The target is dynein light chain roadblock from Cunninghamellaceae.

Target sequence: MVSVSVEIEETIKRISGRKGVKGVIIMNHSGQTIRTTMEPERTKEYALQYSPLVKQSQSTVSALDEENDLTFLRIRTKKHEVMIAPNEEYVLLVIQNPAETVQS

Starting nanobody (VHH) sequence: QVQLVETGGGLVQPGGSLKLSCAASGSISSFVTVGWYRQAPGKQRELVATMRSSGRTYSEDSVKGRFTISRDNAKNTVYLQMNSLKPEDTAVYYCNALDLLSLFQEYWGQGTQVTVSS

Here is the predicted structure of the unmutated complex.
Amino acid sequence: MVSVSVEIEETIKRISGRKGVKGVIIMNHSGQTIRTTMEPERTKEYALQYSPLVKQSQSTVSALDEENDLTFLRIRTKKHEVMIAPNEEYVLLVIQNPAETVQS
Amino acid sequence: QVQLVETGGGLVQPGGSLKLSCAASGSISSFVTVGWYRQAPGKQRELVATMRSSGRTYSEDSVKGRFTISRDNAKNTVYLQMNSLKPEDTAVYYCNALDLLSLFQEYWGQGTQVTVSS
């Protein structure tokens, strides 16, 4: 029998070990942090900013098709990528540095 | 790298049933979504059914009530139970997954042929 907290711990462990991952945040749909691999202040900033964006993105998808829902959102910035996967119980955020650059 | 292999296709009479299997080379508990698509000759690939990691399912209207998506996490396998088959269900059926642990890579199987002869 696997509980939600065990699933969350396994998810963080597996994702955090991937090359290029700078941070993992798991929050509820109200933006309250459940788990994080990042500094507390950075976590608060990300949760504050991304929680309403996720809600709006979900609303936009369902407004266009009520039988559809948002499964995955990826935001690429000049410094990193934020990958967002909401489910019924929580929202997963993964902050990743894109693939290494070739210097030669 | 996740590999998906579909099996269970074949020839069946109208009104018959088939159960498709999609065996994954890794844990399916990390799939954000998994689903079945189909493509008939000369047509675009279309969604048939999906399942979220929570277990919540969706089926297109054309198959609702007749097809059921399910999974067995211990066997790393996703299923499509197809009942009351009609000739218009004839197609190649593909398994698809969006995998969290590969940082949201999308994977497709090779497909399995389902033929419903009238």

Every verdict on binding here, like every structure, comes from a prediction and not from a measurement.

The first candidate carries Phe104Leu in the binder's CDR3 (numbering is sequential along each chain), and it is predicted to diminish binding greatly. In the starting design, Phe104 rests against the target's Phe72, Met83 and Ala85, a nonpolar patch in and beside its β-strands. With leucine, the binder has no reliable placement on the target. Leucine is also hydrophobic, so the patch probably needs the size or flat face of the ring. The starting design remains the incumbent, the best design so far and the basis for the next candidate.

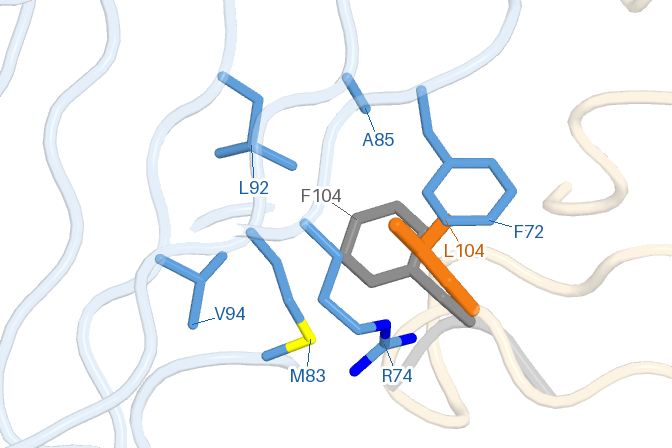
Phe104Leu, with the old side chain in gray, the new one in orange, and target residues including Phe72, Met83 and Ala85 in blue. Dashes in these pictures mark polar contacts in a single prediction; the text follows the consensus of the predictions, so the two can differ.

Leu98Val, also in CDR3, is computed to be unfavorable. Leu98 lies against the target's Phe72, the same ring that the binder's Phe104 touches. Valine is a carbon shorter and may not reach it, although the modelled complex is too uncertain to show this.

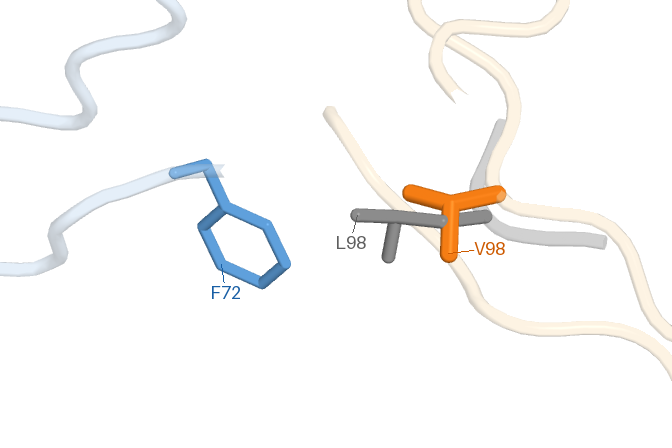
Leu98Val beside the target's Phe72.

The CDR3 mutation Leu103Phe is predicted to diminish binding sharply. Leu103 sits among the target's Arg18, Val21 and Met83, and no dependable binding mode emerges once it is replaced. A rigid ring may be too bulky for a space that accommodates leucine.

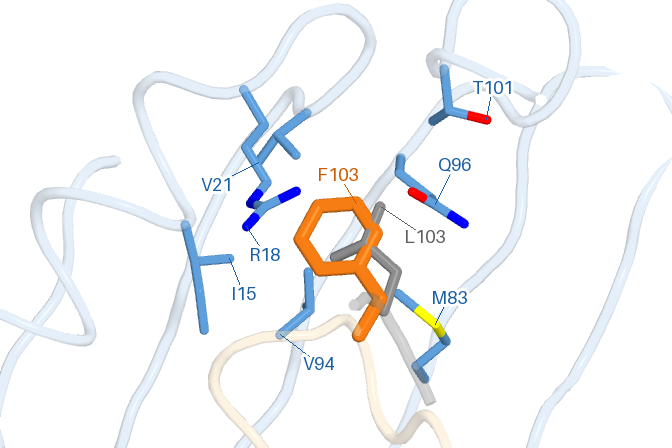
Leu103Phe among target residues including Ile15, Arg18, Val21 and Met83.

The next candidate combines Val32Arg in CDR1 with Ser102Arg in CDR3, and the pair is computed to be highly unfavorable. The original residues only graze the target, Val32 at Thr71 and Ala85, and Ser102 at Arg18. Crowding at position 32 is plausible, as is repulsion between the new Arg102 and the target's Arg18. The candidate's position on the target is unresolved, however, and neither mutation can be blamed individually.

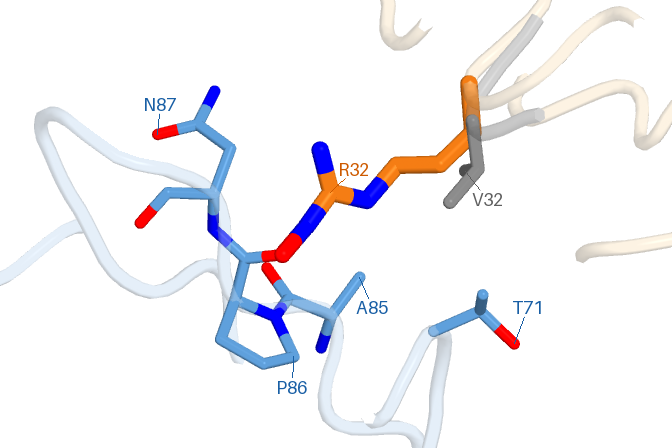
Val32Arg near the target's Thr71, Ala85, Pro86 and Asn87.

Phe104Tyr in CDR3 is predicted to diminish binding. Tyrosine keeps the ring that meets the target's Phe72, Met83 and Ala85, but adds a hydroxyl that may be costly to bury there. No trustworthy structure is available to confirm this. The penalty is smaller than with leucine, which suggests that the aromatic shape has value of its own.

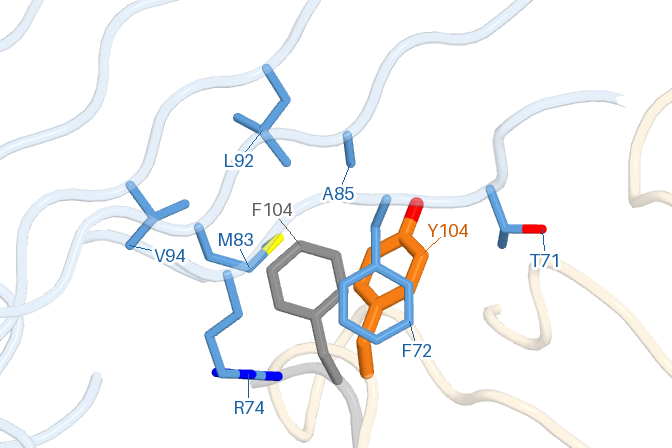
Phe104Tyr with surrounding target residues, including Phe72, Arg74, Met83 and Ala85.

In CDR2, Arg52Phe and Arg56Ser together are computed to be unfavorable. In the incumbent, Arg52 forms a salt bridge with the target's Asp69, leans on Thr71 and hydrogen-bonds to the backbone of Pro86, while Arg56 pairs with the target's Glu88. The candidate docks differently, with Phe52 against the target's Lys19, Gly20, Gln96 and Pro98, and Ser56 also against Pro98. The arginines' attraction to the acidic loops therefore seems to help set the binder's orientation.

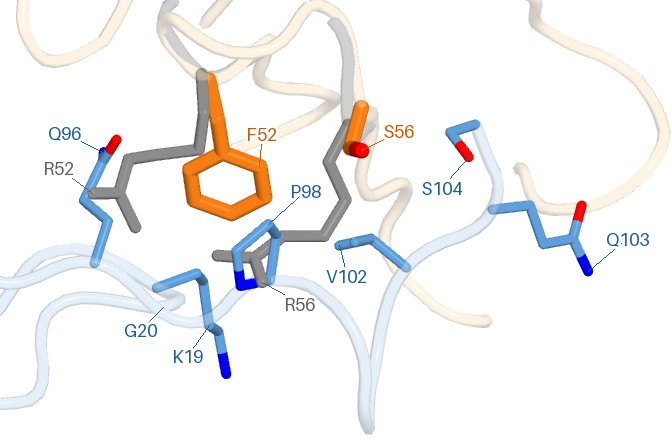
Arg52Phe and Arg56Ser, with the old binder superimposed on the new pose, near target residues including Lys19, Gly20, Gln96 and Pro98.

Leu103Ser in CDR3 is predicted to diminish binding by a wide margin. Small, polar serine is unlikely to replace leucine's contacts with the target's Arg18, Val21 and Met83, and the binder can no longer be placed with any assurance. Taken with the phenylalanine result, this points to a site for a medium-sized aliphatic side chain.

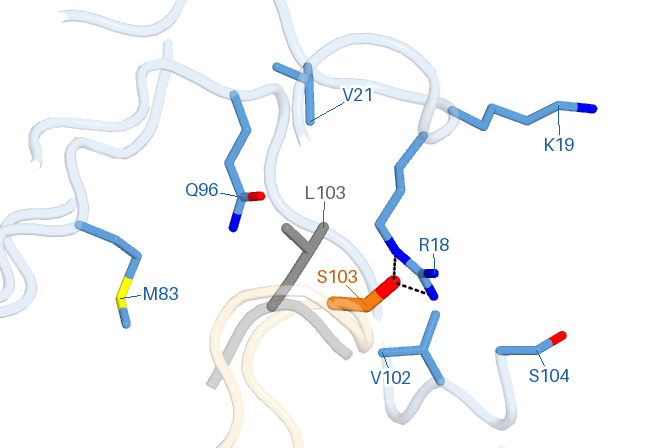
Leu103Ser with target residues including Arg18, Val21, Met83 and Gln96.

Phe104Ile, in the same loop, is computed to be strongly unfavorable. Like leucine, isoleucine removes the ring from the target's Phe72, Met83 and Ala85 and leaves the docking in doubt. Hydrophobicity alone appears insufficient here. The starting design is still the incumbent.

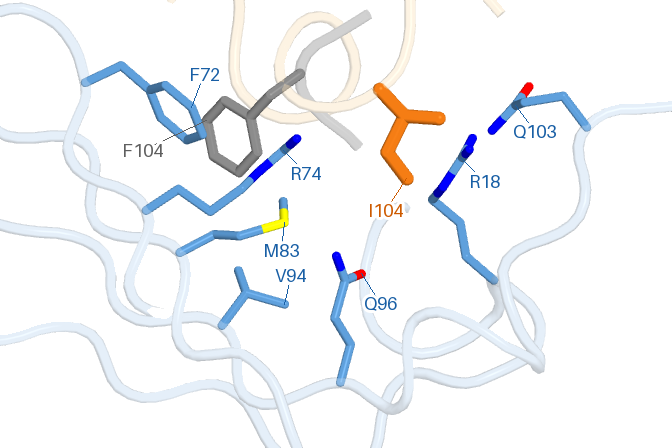
Phe104Ile with target residues including Phe72, Arg74, Met83 and Val94.

The neighboring CDR2 mutations Ser53Asp and Ser54Lys are predicted to boost binding. Ser54 had a hydrogen bond to the target's Glu88, whereas the longer Lys54 reaches Glu7 on a target helix to form a salt bridge and lies along Asn87 and Glu89. Ser53 only brushed the target's Asn87, and Asp53 now brings a like charge close to Glu7. Elsewhere, the binder's Arg52 gains a hydrogen bond to the target's Leu70 backbone, and its Lys64 gains a salt bridge with the target's Glu67. Lysine looks the better match for this acidic surface, but the effects of the two mutations cannot be separated. Both pass into the new incumbent.

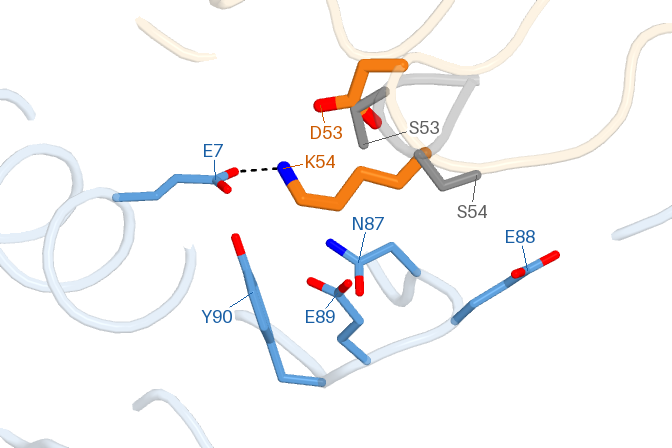
Ser53Asp and Ser54Lys near the target's Glu7, Asn87, Glu88, Glu89 and Tyr90.

With Leu101Met in CDR3, predicted binding is essentially unchanged. Methionine preserves leucine's contact with the target's Arg14 and its backbone hydrogen bond to Arg18. It also touches the target's Ile15, while the binder's Arg52 loses its bond to the Leu70 backbone. These small differences may cancel, and the incumbent stands.

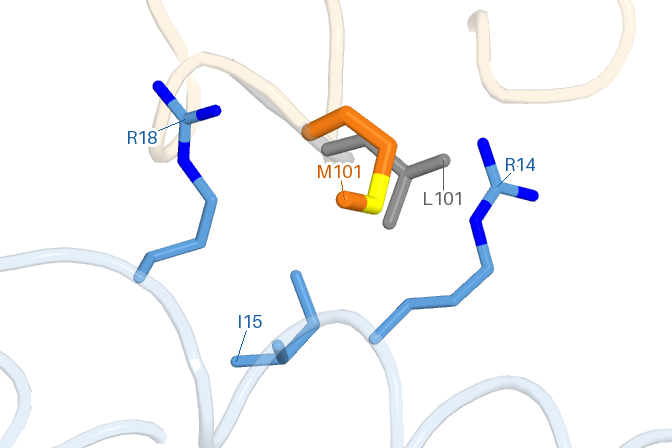
Leu101Met beside the target's Arg14, Ile15 and Arg18.

Arg52Tyr in CDR2 is computed to be unfavorable. Tyrosine still touches the target's Thr71 and lies against Asp69, but a hydrogen bond replaces the salt bridge to Asp69, and the bonds to the backbone of Leu70 and Pro86 disappear. The binder's Asp53 gains a hydrogen bond to the target's Glu88 backbone while also nearing that residue's negative charge. A neutral hydroxyl apparently cannot stand in for arginine's charged, branching array of donors.

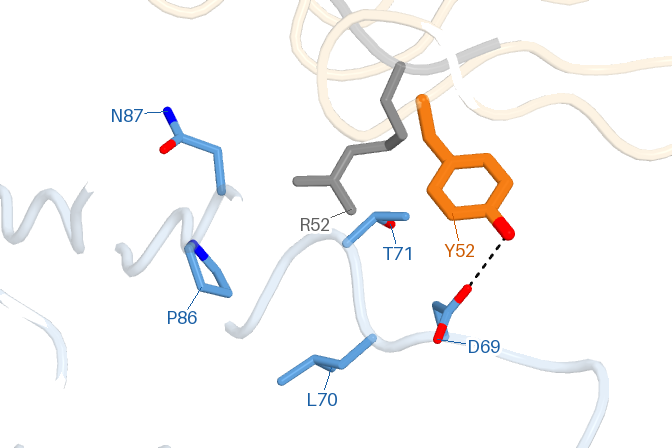
Arg52Tyr among the target's Asp69, Leu70, Thr71, Pro86 and Asn87.

The candidate bearing Leu100Phe in CDR3 is predicted to diminish binding. Leu100 spans the target's Ile15, on a helix, and Leu92, on a strand. Phenylalanine keeps Ile15 but exchanges Leu92 for Thr11, another helix residue. Leucine probably fits better where helix and sheet meet, and it is retained.

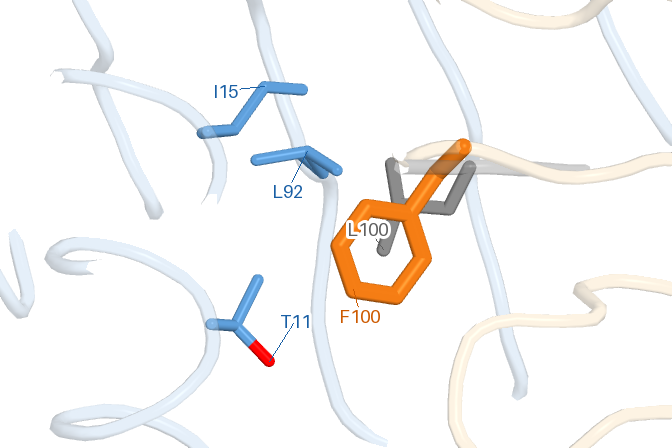
Leu100Phe with the target's Thr11, Ile15 and Leu92.

One position along, Leu101Asp is computed to be favorable. Aspartate keeps both the contact with the target's Arg14 and the backbone hydrogen bond to Arg18, and it adds a salt bridge to Arg14. The binder's Leu103 also comes to rest on the target's Ile15. Since methionine made little difference here, the likely source of the gain is a charge that complements this basic stretch of the target. This candidate becomes the incumbent.

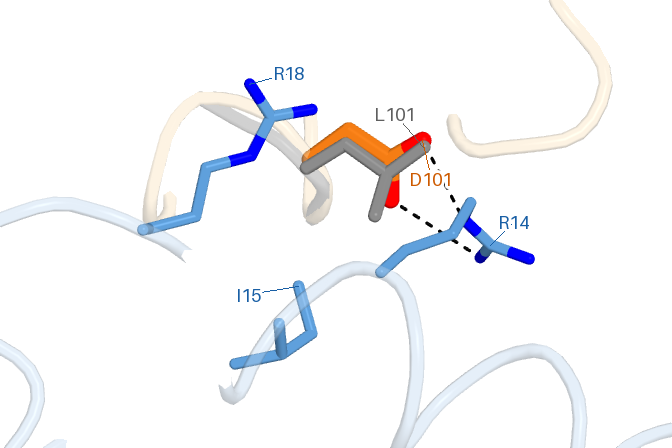
Leu101Asp beside the target's Arg14, Ile15 and Arg18.

Thr33Lys in CDR1 is computed to be roughly neutral. Either side chain lies against the target's Thr71, and the added charge finds no acidic partner. The incumbent keeps its threonine.

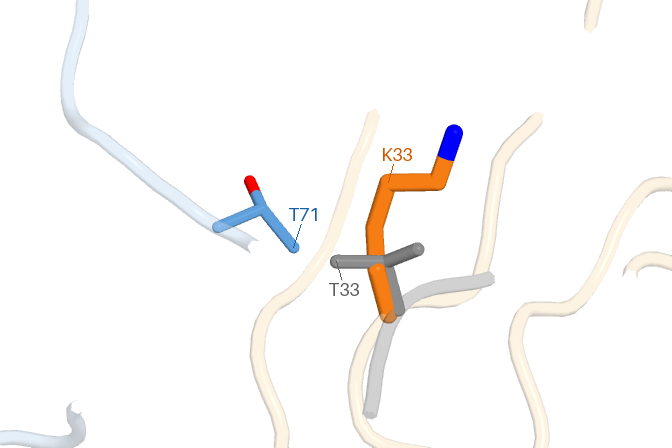
Thr33Lys next to the target's Thr71.

Made together in CDR3, Asp101Glu and Phe104Leu are predicted to diminish binding. Glutamate reproduces aspartate's interactions with the target's Arg14 and Arg18. Leu104 still meets the target's Phe72 and Met83, but lacks the contact with Ala85 and the backbone hydrogen bond to Arg74 that Phe104 makes in the incumbent. The binder's Leu103 also withdraws from the target's Ile15 and Gln96, and its Arg56 no longer presses against Glu88. Phe104Leu is the likelier cause, given its earlier result alone, though a contribution from Asp101Glu cannot be excluded. Neither is kept.

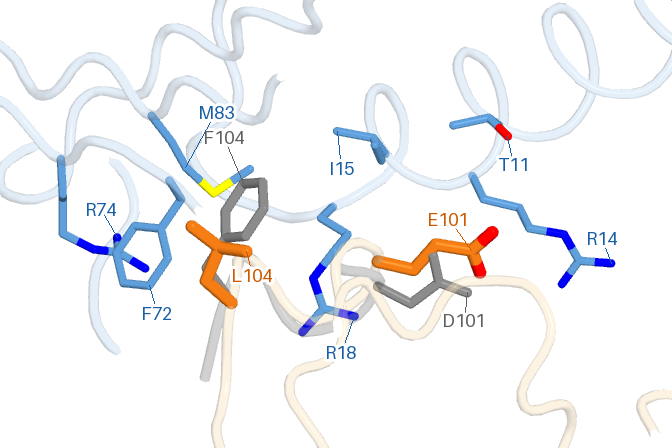
Asp101Glu and Phe104Leu with target residues including Arg14, Arg18, Phe72, Arg74 and Met83.

In CDR2, Tyr58Trp is predicted to boost binding. Tyrosine makes only glancing contact with Glu67 in a target loop, whereas tryptophan forms a hydrogen bond to it. The indole presumably holds its donor in a better position than the phenol does. Trp58 joins the incumbent.

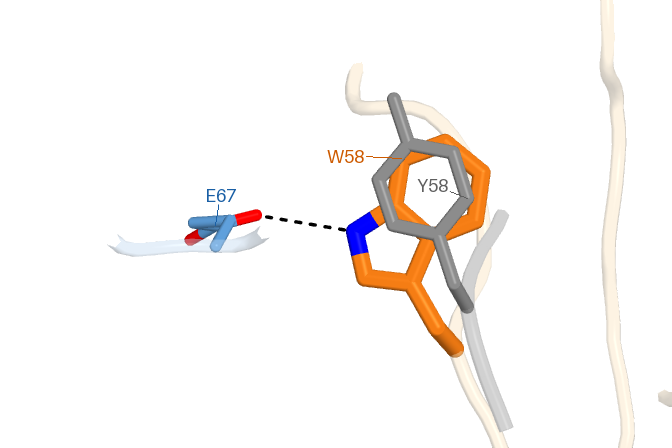
Tyr58Trp next to the target's Glu67.

Asp101Leu, which restores the starting residue in CDR3, is computed to be unfavorable. Leucine maintains the contact with the target's Arg14 and the backbone hydrogen bond to Arg18, but the salt bridge is gone, and the binder's Leu103 loses touch with the target's Ile15. This mirrors Leu101Asp and supports the inference that negative charge matters here. Asp101 stays.

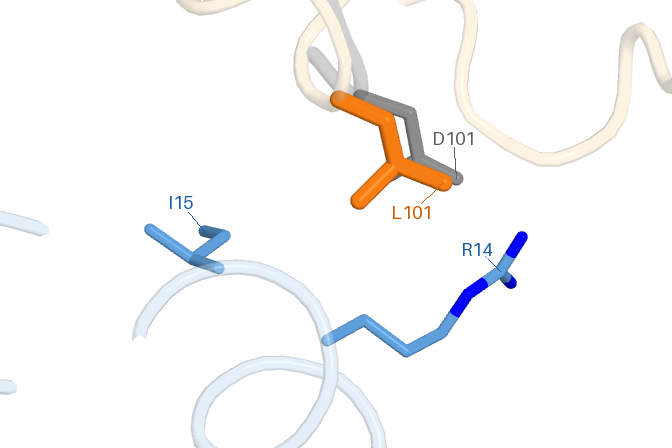
Asp101Leu beside the target's Arg14 and Ile15.

The best design overall carries Ser53Asp, Ser54Lys, Tyr58Trp and Leu101Asp. It is computed to be far more favorable than the starting design, although its interface is modelled with only moderate confidence.

Final sequence: QVQLVETGGGLVQPGGSLKLSCAASGSISSFVTVGWYRQAPGKQRELVATMRDKGRTWSEDSVKGRFTISRDNAKNTVYLQMNSLKPEDTAVYYCNALDLDSLFQEYWGQGTQVTVSS

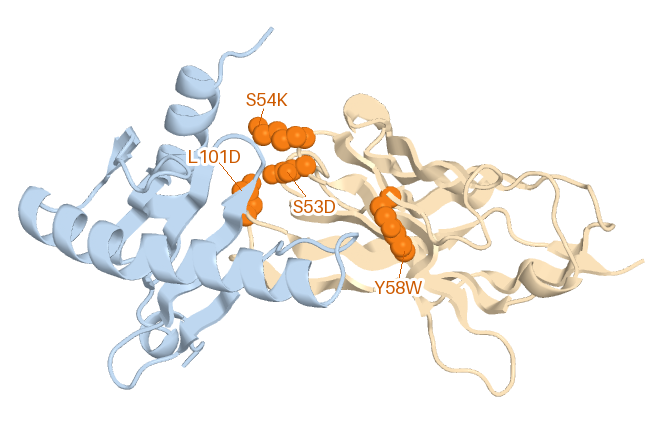
The whole final complex, with the target in pale blue, the binder in pale orange, and the side chains that differ from the start as orange spheres.

Against this target, the predictions favor a closely fitted hydrophobic center supplied by CDR3. The binder's Phe104 covers the target's Phe72, Met83 and Ala85, with Leu98 also on Phe72. Leu100 bridges the target's Ile15 and Leu92, and Leu103 nestles among the target's Ile15, Arg18, Val21, Met83 and Gln96. Of the residues tried, phenylalanine is preferred at 104 and leucine at the other three.

Around that center, they favor complementary charges and hydrogen bonds. CDR2 faces acidic residues and is best served by Arg52 for the target's Asp69 and nearby backbone, Lys54 (introduced with Asp53) for Glu7 and Glu89, Arg56 for Glu88, and Trp58 as a donor to Glu67. Binder position 101 faces the target's basic Arg14 and does best with aspartate, while position 33 accepts threonine or lysine. On the computed evidence, the changes to avoid are resizing the leucines at 98, 100 and 103, removing or hydroxylating the ring at 104, replacing Arg52 with an aromatic residue, and placing arginines at 32 and 102 together.